# Side-chain replacements in a minibinder against a DUF1573 protein

The starting design is a 65-residue minibinder that lays two helices against a DUF1573 domain-containing protein from Bacteroidota.

Target sequence: MKRIVIAAILMMGLFTLQAQDKATDNQEAAKKNGPEIKFKTTSHDYGEIYLHGDGTYKFEFTNEGNEPLILSKPRSSCGCTVPSWPKEPILPGESSEIKVTYNTHKAGSFNKSVTVYSNSKTVILRIKGKVIPKPEEALPEKPTSMGSAPLNDKK

Starting binder sequence: NNNGSHEEDEAMNRILDMIFDILIRIYMFLWRRREKSSSSRMRRFLRRLMDIVQEMRRIVDDMKV

Modelled complex:
């Protein structure tokens, strides 16, 4: 059954391509022809976040073109994921978002990228920050009877 | 034999990507045709076709590994 559906799609595609007229000349041909993806920001700095903390950020964008914007599956560098991205067409003037998550299981600084593919231009999103350990020793380890600050060492 | 399985998955994904691109082209053609149409019957008909194409895109996306 899925093979019959796929064959029908191919046949419809072939007819459409063959019957496609020359230029789809619109009156606005020279201006914003097609989809145009525009992000509000393409970079995010988390600053400092705790181990196992929330590393999620939403990159908002708008289709500023005059035709539907359709995204393909984004690619991310090691250590981050794209758990949510719009699979439906984004109509002209509409906005949507791509959710990016960094895995905060390991301490240290990070600088990662996500590449967004579409029927418009390719956009590179960047995230950076520093994962720090939770300050368990910063909690009152005992009733502050000593009042001592963290010394260089106890020697 | 794992090599054979990986090669079949890669070939399947390439075919699915081609089908996905074709479906995008069909969708864009229908959308442009609908924007030019002033007939409400034609506009409703084209919308129904566009909905079918979107359903097919979702099926293809689910089939990717």
């Amino acid at each position: 059954m899925k093979r019959i559906v796929i064959a029908a799609i191919l046949m419809m595609g072939l007819f459409t391509l063959q019957a496609q007229d020359k230029a789809t000349d619109n009156q606005e041909a020279a201006k914003k022809n097609g989809p145009e993806i525009k992000f509000k920001t393409t970079s995010h700095d988390y600053g400092e976040i705790y181990l196992h903390g929330d590393g999620t950020y939403k990159f908002e964008f708008t289709n500023e073109g005059n035709e539907p914007l359709i995204l393909s599956k984004p690619r991310s560098s090691c250590g981050c994921t794209v758990p949510s991205w719009p699979k439906e067409p984004i109509l002209p003037g509409e906005s949507s978002e791509i959710k990016v998550t960094y895995n905060t299981h390991k301490a240290g600084s990070f600088n990662k990228s996500v590449t967004v593919y579409s029927n418009s231009k390719t956009v590179i999103l960047r995230i950076k920050g520093k994962v720090i350990p939770k300050p368990e020793e910063a909690l009152p380890e005992k009733p502050t009877s000593m009042g001592s600050a963290p010394l260089n060492d106890k020697k | 034999n794992n090599n054979g399985s990986h090669e079949e998955d890669e070939a399947m994904n390439r075919i699915l990507d081609m089908i996905f691109d074709i479906l995008i082209r069909i969708y864009m053609f229908l959308w442009r045709r609908r924007e030019k149409s002033s007939s409400s019957r034609m506009r409703r008909f084209l919308r129904r076709l566009m909905d079918i194409v979107q359903e097919m895109r979702r099926i293809v996306d689910d089939m990717k590994v």

On binder helix 1, Ile24, Tyr27, Met28 and Trp31 cover a target loop surface formed by Glu67, Pro68, Ile70, Pro89 and Pro92, and Arg32 forms a salt bridge with target Glu67. Gln54, on helix 2, meets target Pro89. Binder Ile19, Leu23, Ile26, Phe29 and Met56 lie along the target's N-terminal segment, between Ile6 and Thr16.

All structures and binding outcomes here are computational predictions, and none comes from an experiment. Each candidate is made from the best design so far, the incumbent, and compared with it.

## The two helices and the target loops at Pro68 and Pro89

Candidate 1 carries Arg47Gln in helix 2, where the arginine has no persistent contact with the target. The predicted effect is neutral, and the starting design remains the incumbent. Glutamine finds no partner either, which suggests that this charge matters little to the interface.

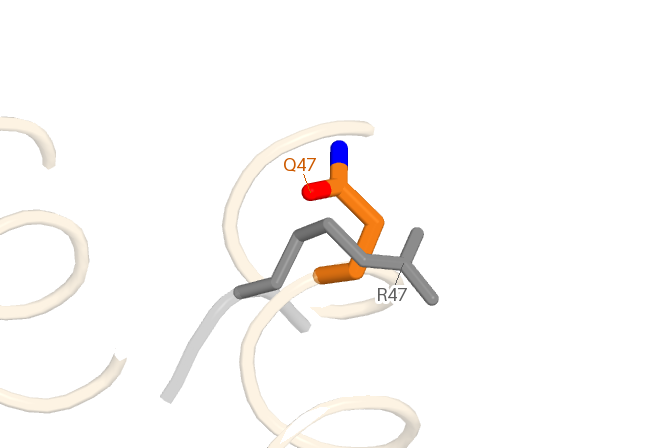
Arg47Gln, with the old side chain in gray and the new in orange; target residues, blue in the close-ups, are here too distant to be drawn. The close-ups each come from a single predicted structure, whose polar contacts are dashed; only those that persist from model to model count as bonds in the text.

In candidate 2, Lys36Thr replaces a helix 1 lysine that grazes target Asp25. The replacement has no appreciable predicted effect and is not kept. Threonine makes no lasting contact, so the brush with Asp25 probably contributes little.

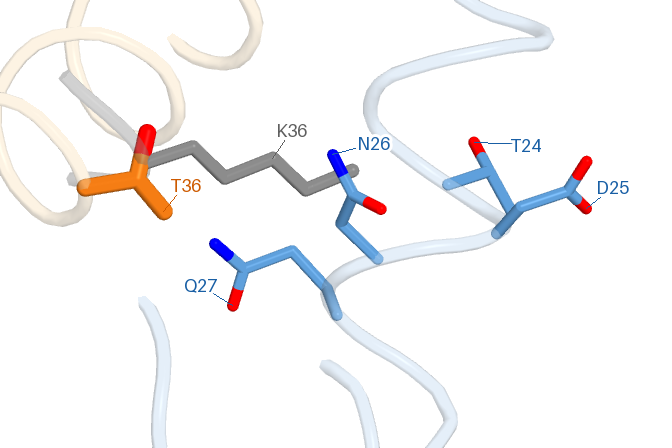
Lys36Thr beside target Thr24, Asp25, Asn26 and Gln27.

Candidate 3 introduces Met28Asp in helix 1, where methionine rests against target Glu67 and Pro68. The predicted effect is negative, and the incumbent stands. The binder can no longer be placed reliably. A plausible reason is that aspartate removes nonpolar cover from Pro68 while bringing a negative charge near Glu67.

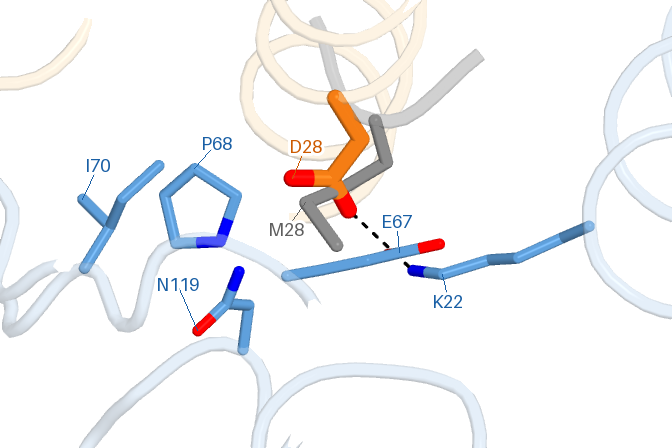
Met28Asp with target Lys22, Glu67, Pro68, Ile70 and Asn119.

Gln54Thr, in candidate 4, shortens a helix 2 side chain that leans on target Pro89. Here the predicted effect is positive, and this candidate becomes the incumbent. Threonine only skims Pro89, but binder Arg58 gains a contact with target Lys87. The smaller residue may let helix 2 settle more favorably against this loop.

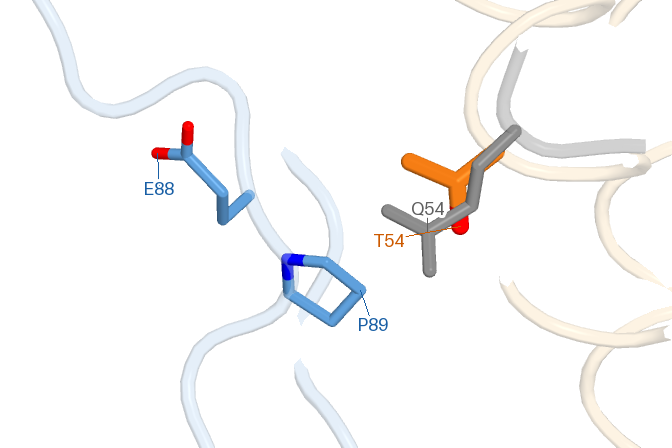
Gln54Thr next to target Glu88 and Pro89.

## The target's N-terminal segment and the patch around Pro68

Candidate 5 combines Arg25Lys and Phe29Tyr in helix 1. In the incumbent, Arg25 has no regular target partner and Phe29 lightly touches target Gln20. Together they have a negative predicted effect, and neither is retained. Neither new residue holds a contact with the target, and the contacts do not readily explain the decline.

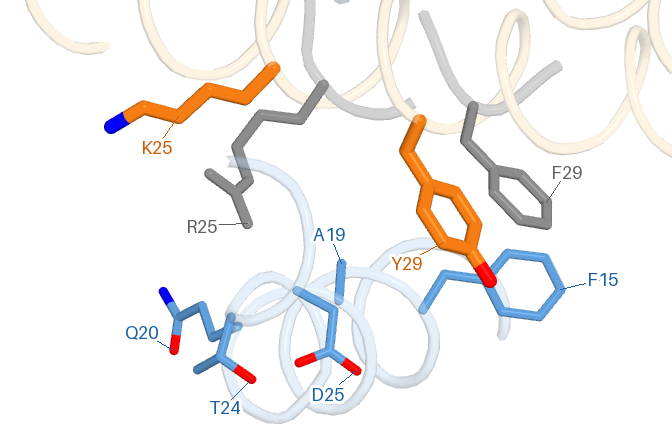
Arg25Lys and Phe29Tyr with target Phe15, Ala19, Gln20, Thr24 and Asp25.

Candidate 6 makes the replacement Met28Arg at the methionine lying over target Glu67 and Pro68. The predicted effect is strongly negative, so methionine stays. No dependable binding arrangement emerges, although arginine could in principle pair with Glu67. The site appears to favor nonpolar packing over a charge of either sign.

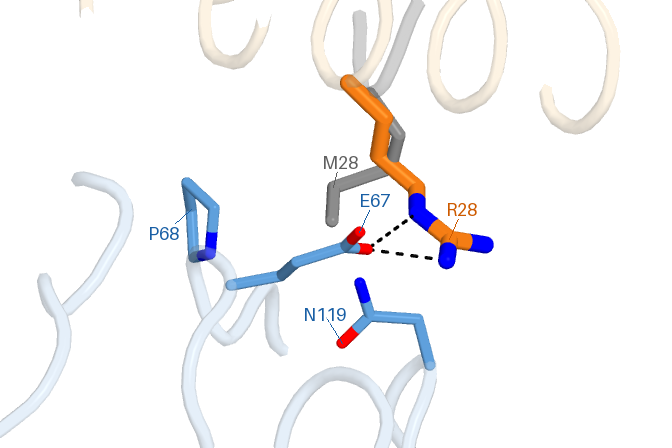
Met28Arg with target Glu67, Pro68 and Asn119.

In candidate 7, Met63Gln alters a helix 2 residue in contact with target Lys2. With a neutral predicted effect, it leaves the incumbent in place. Glutamine does not maintain the contact, which therefore seems dispensable.

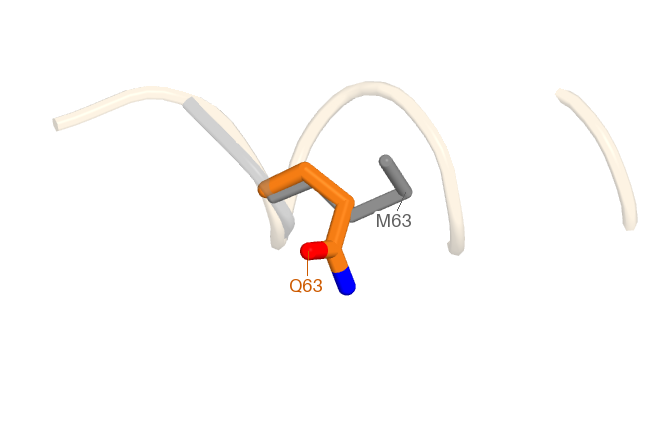
Met63Gln, with the old binder overlaid on the new pose and no target residue near enough to draw.

Candidate 8 carries Glu35Gln, at a helix 1 glutamate that does not consistently reach the target. The predicted effect is negligible, and the replacement is set aside. Glutamine is likewise unengaged, and a contact between binder Asp61 and target Lys73 disappears at no evident cost.

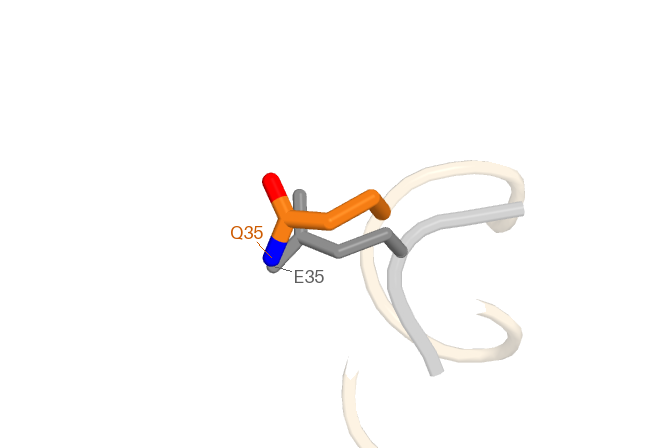
Glu35Gln, with no target residue within drawing distance.

Met28Tyr, in candidate 9, puts an aromatic ring where methionine meets target Glu67 and Pro68. A large negative effect is predicted, and the incumbent is unchanged. The position of the binder becomes uncertain, possibly because a broad, rigid ring cannot follow the surface as flexible methionine does.

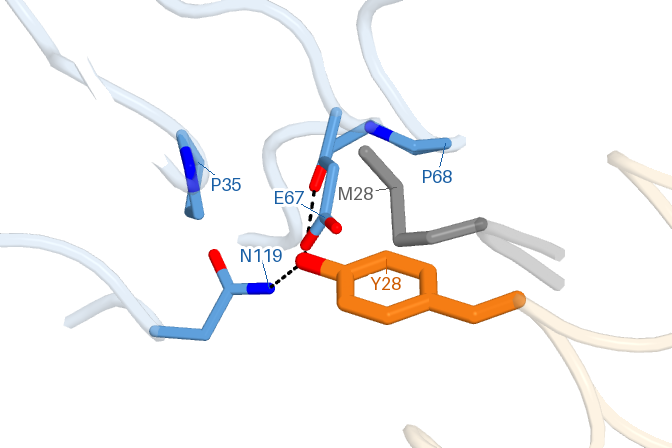
Met28Tyr with target Pro35, Glu67, Pro68 and Asn119.

## The surface around target Ile70 and the Lys87–Glu88 loop

Candidate 10 pairs Ile24Tyr with Phe29Gln. Binder Ile24 sits against target Ile70 and Asn119, while Phe29 has a marginal contact with target Gln20. The pair's predicted effect is strongly negative, and both are dropped. The complex has no well-defined arrangement. Crowding by tyrosine near Ile70 is a reasonable explanation, but the loss of Phe29 may also contribute.

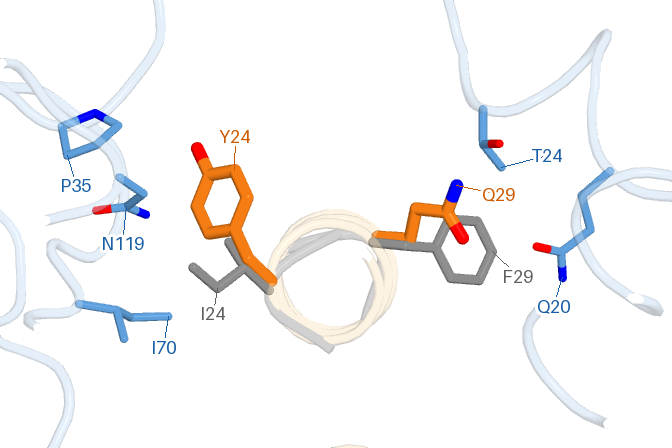
Ile24Tyr and Phe29Gln overlaid on the earlier design's pose, with target Gln20, Thr24, Pro35, Ile70 and Asn119.

Candidate 11 contains Ile24Pro and Tyr27Met, both in helix 1. The isoleucine contacts target Ile70 and Asn119, and the tyrosine spans target Pro68, Ile70 and Pro89. The predicted effect is negative by a wide margin, so the incumbent holds. No trustworthy placement is obtained. Proline may distort the helix and methionine lacks the flat face of tyrosine, but their shares cannot be separated.

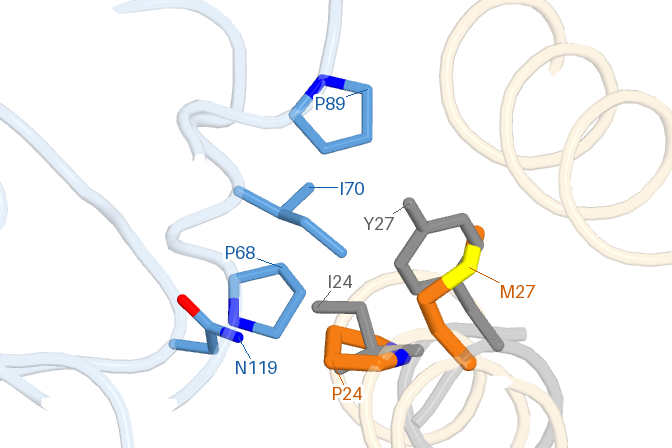
Ile24Pro and Tyr27Met overlaid on the earlier design's pose, with target Pro68, Ile70, Pro89 and Asn119.

In candidate 12, Arg58Lys exchanges the helix 2 arginine that lies against target Lys87. The predicted effect is strongly positive, making this the new incumbent. Lysine keeps the Lys87 contact and also lies against target Glu88, forming a salt bridge with it. Binder Glu55 now comes close to Glu88 as well. The shorter lysine probably places its charge better than arginine does, and may offset the repulsion between the two glutamates.

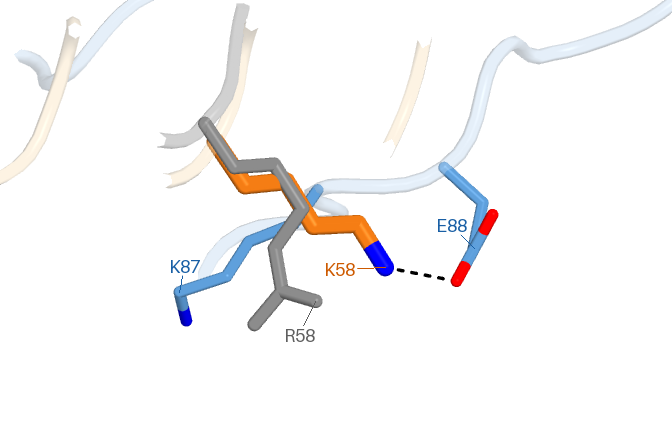
Arg58Lys beside target Lys87 and Glu88.

Candidate 13 joins Phe20Trp and Ile24Val in helix 1, where Phe20 touches target Ser72 and Ile24 touches target Ile70 and Asn119. Their predicted effect is positive, and both pass into the incumbent. Tryptophan extends over target Ile70, Leu71, Ser72 and Ser118, while valine keeps the partners of isoleucine. The wider reach of the indole, perhaps accommodated by a smaller neighbor one turn away, could explain the gain, though neither replacement is tested alone.

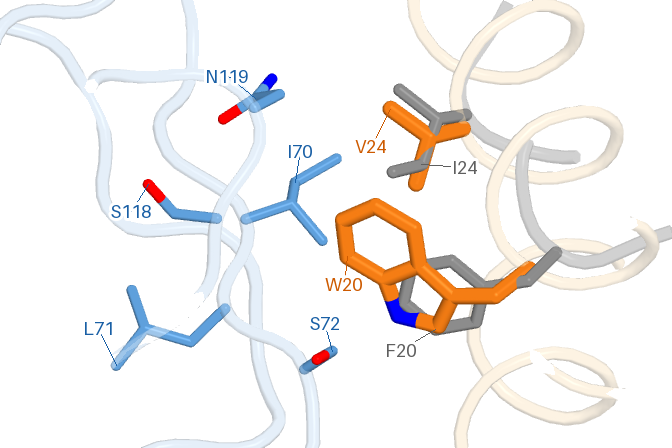
Phe20Trp and Ile24Val with target Ile70, Leu71, Ser72, Ser118 and Asn119.

## The face of helix 1 and the binder's tail

Candidate 14 carries Val24Trp and Lys64Asp. Val24 adjoins target Ile70 and Asn119, and Lys64, in the binder's terminal loop, makes a backbone hydrogen bond to target Lys73. The predicted effect is large and negative; neither replacement is carried forward. The binder shifts, with Trp24 lying on target Pro68, Ile70 and Pro89 and Asp64 left without a stable partner. Binder Trp20 loses target Leu71, Ser72 and Ser118. Bulk at position 24 may push the helix out of register, although the change in the tail could share responsibility.

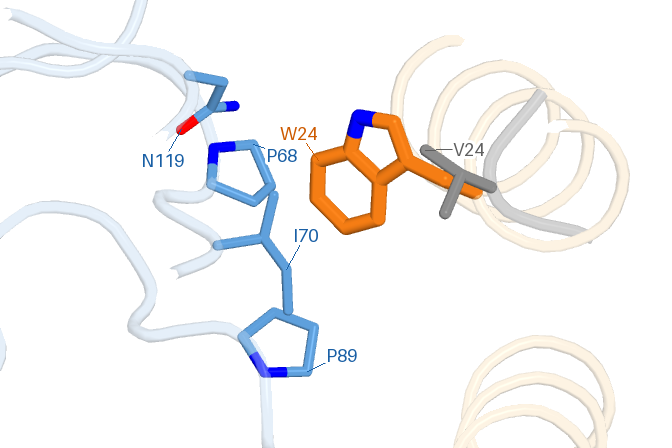
Val24Trp, with the old binder overlaid on the new pose, near target Pro68, Ile70, Pro89 and Asn119.

Trp31Leu, in candidate 15, replaces an indole that covers target Glu67 and Pro68. Its predicted effect is strongly negative, and tryptophan is retained. Leucine reaches only Pro68, and the binder moves on the target. The broad ring seems to help fix the position of helix 1.

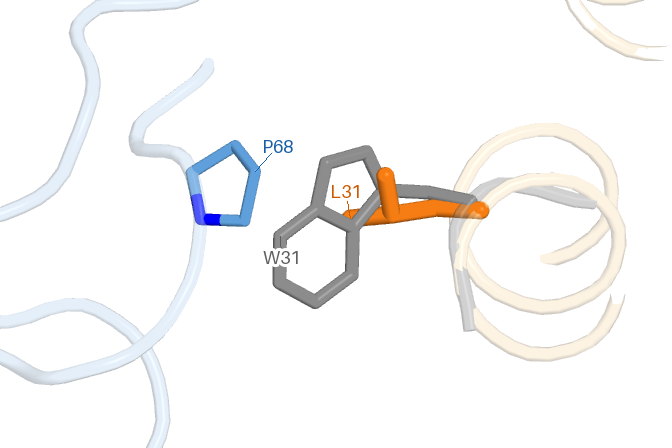
Trp31Leu near target Pro68, with the old binder overlaid on the new pose.

Candidate 16 applies Met28Tyr to the current incumbent, whose methionine still lies on target Glu67 and Pro68. The predicted effect is again strongly negative, and the incumbent stays. This time tyrosine keeps both contacts and adds hydrogen bonds to target Asn119 and the backbone of Pro68. These contacts alone do not explain the result; fitting the ring and stripping water from its hydroxyl may cost more than the bonds return.

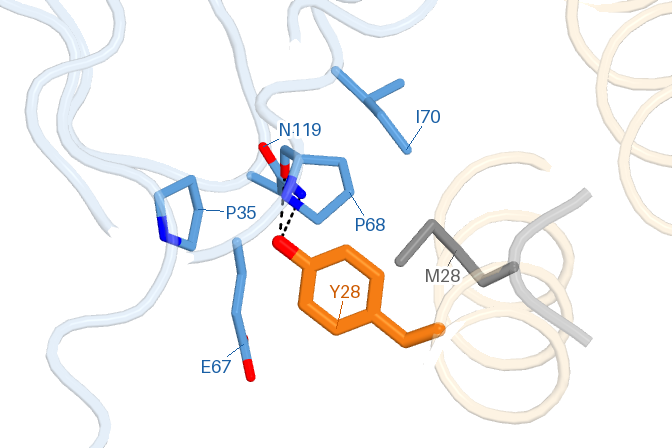
Met28Tyr with target Pro35, Glu67, Pro68, Ile70 and Asn119.

## The interface as a whole

The best design overall is candidate 13, which carries Phe20Trp, Ile24Val, Gln54Thr and Arg58Lys. Relative to the starting design, their combined predicted effect is strongly positive, and the interface is modelled with confidence.

Final binder sequence: NNNGSHEEDEAMNRILDMIWDILVRIYMFLWRRREKSSSSRMRRFLRRLMDIVTEMRKIVDDMKV

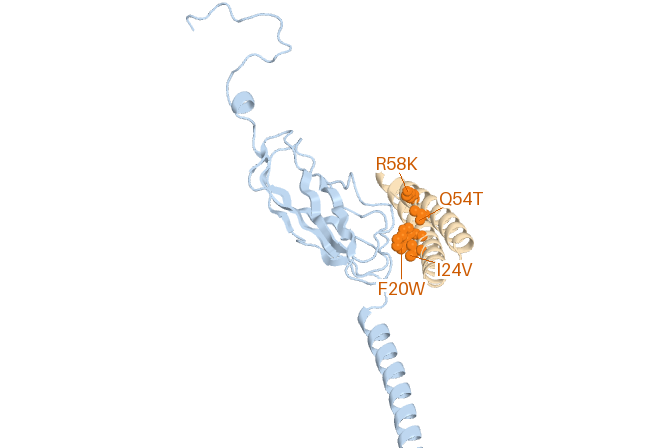
The final complex, with the target in pale blue, the binder in pale orange and the side chains that differ from the start as orange spheres.

The predictions favor a binder that presents a nonpolar and aromatic helical face to the target's loops; the initial contacts with the N-terminal segment are absent from the final interface. Binder position 28 does best with flexible, uncharged methionine over target Glu67 and Pro68, and position 31 with a broad aromatic ring. Near target Ile70, the favored combination is a large aromatic at binder position 20 and a compact aliphatic residue at 24, with Tyr27 reaching across to target Pro68 and Pro89.

Polar contacts border this face. On helix 2, the predictions prefer threonine to glutamine at 54, and lysine to arginine at 58, opposite target Glu88. Binder Arg32 pairs with target Glu67, Arg57 hydrogen-bonds to the backbone of target Lys87, and Asp61 and Lys64 hydrogen-bond to target Lys73, although none of these four is varied alone.

The predictions are indifferent to the replacements tried at binder positions 35, 36, 47 and 63. They argue against charge or tyrosine at 28, against reducing Trp31 to leucine and, on the evidence of paired replacements only, against a bulky ring or proline at 24 and more polar residues at 29.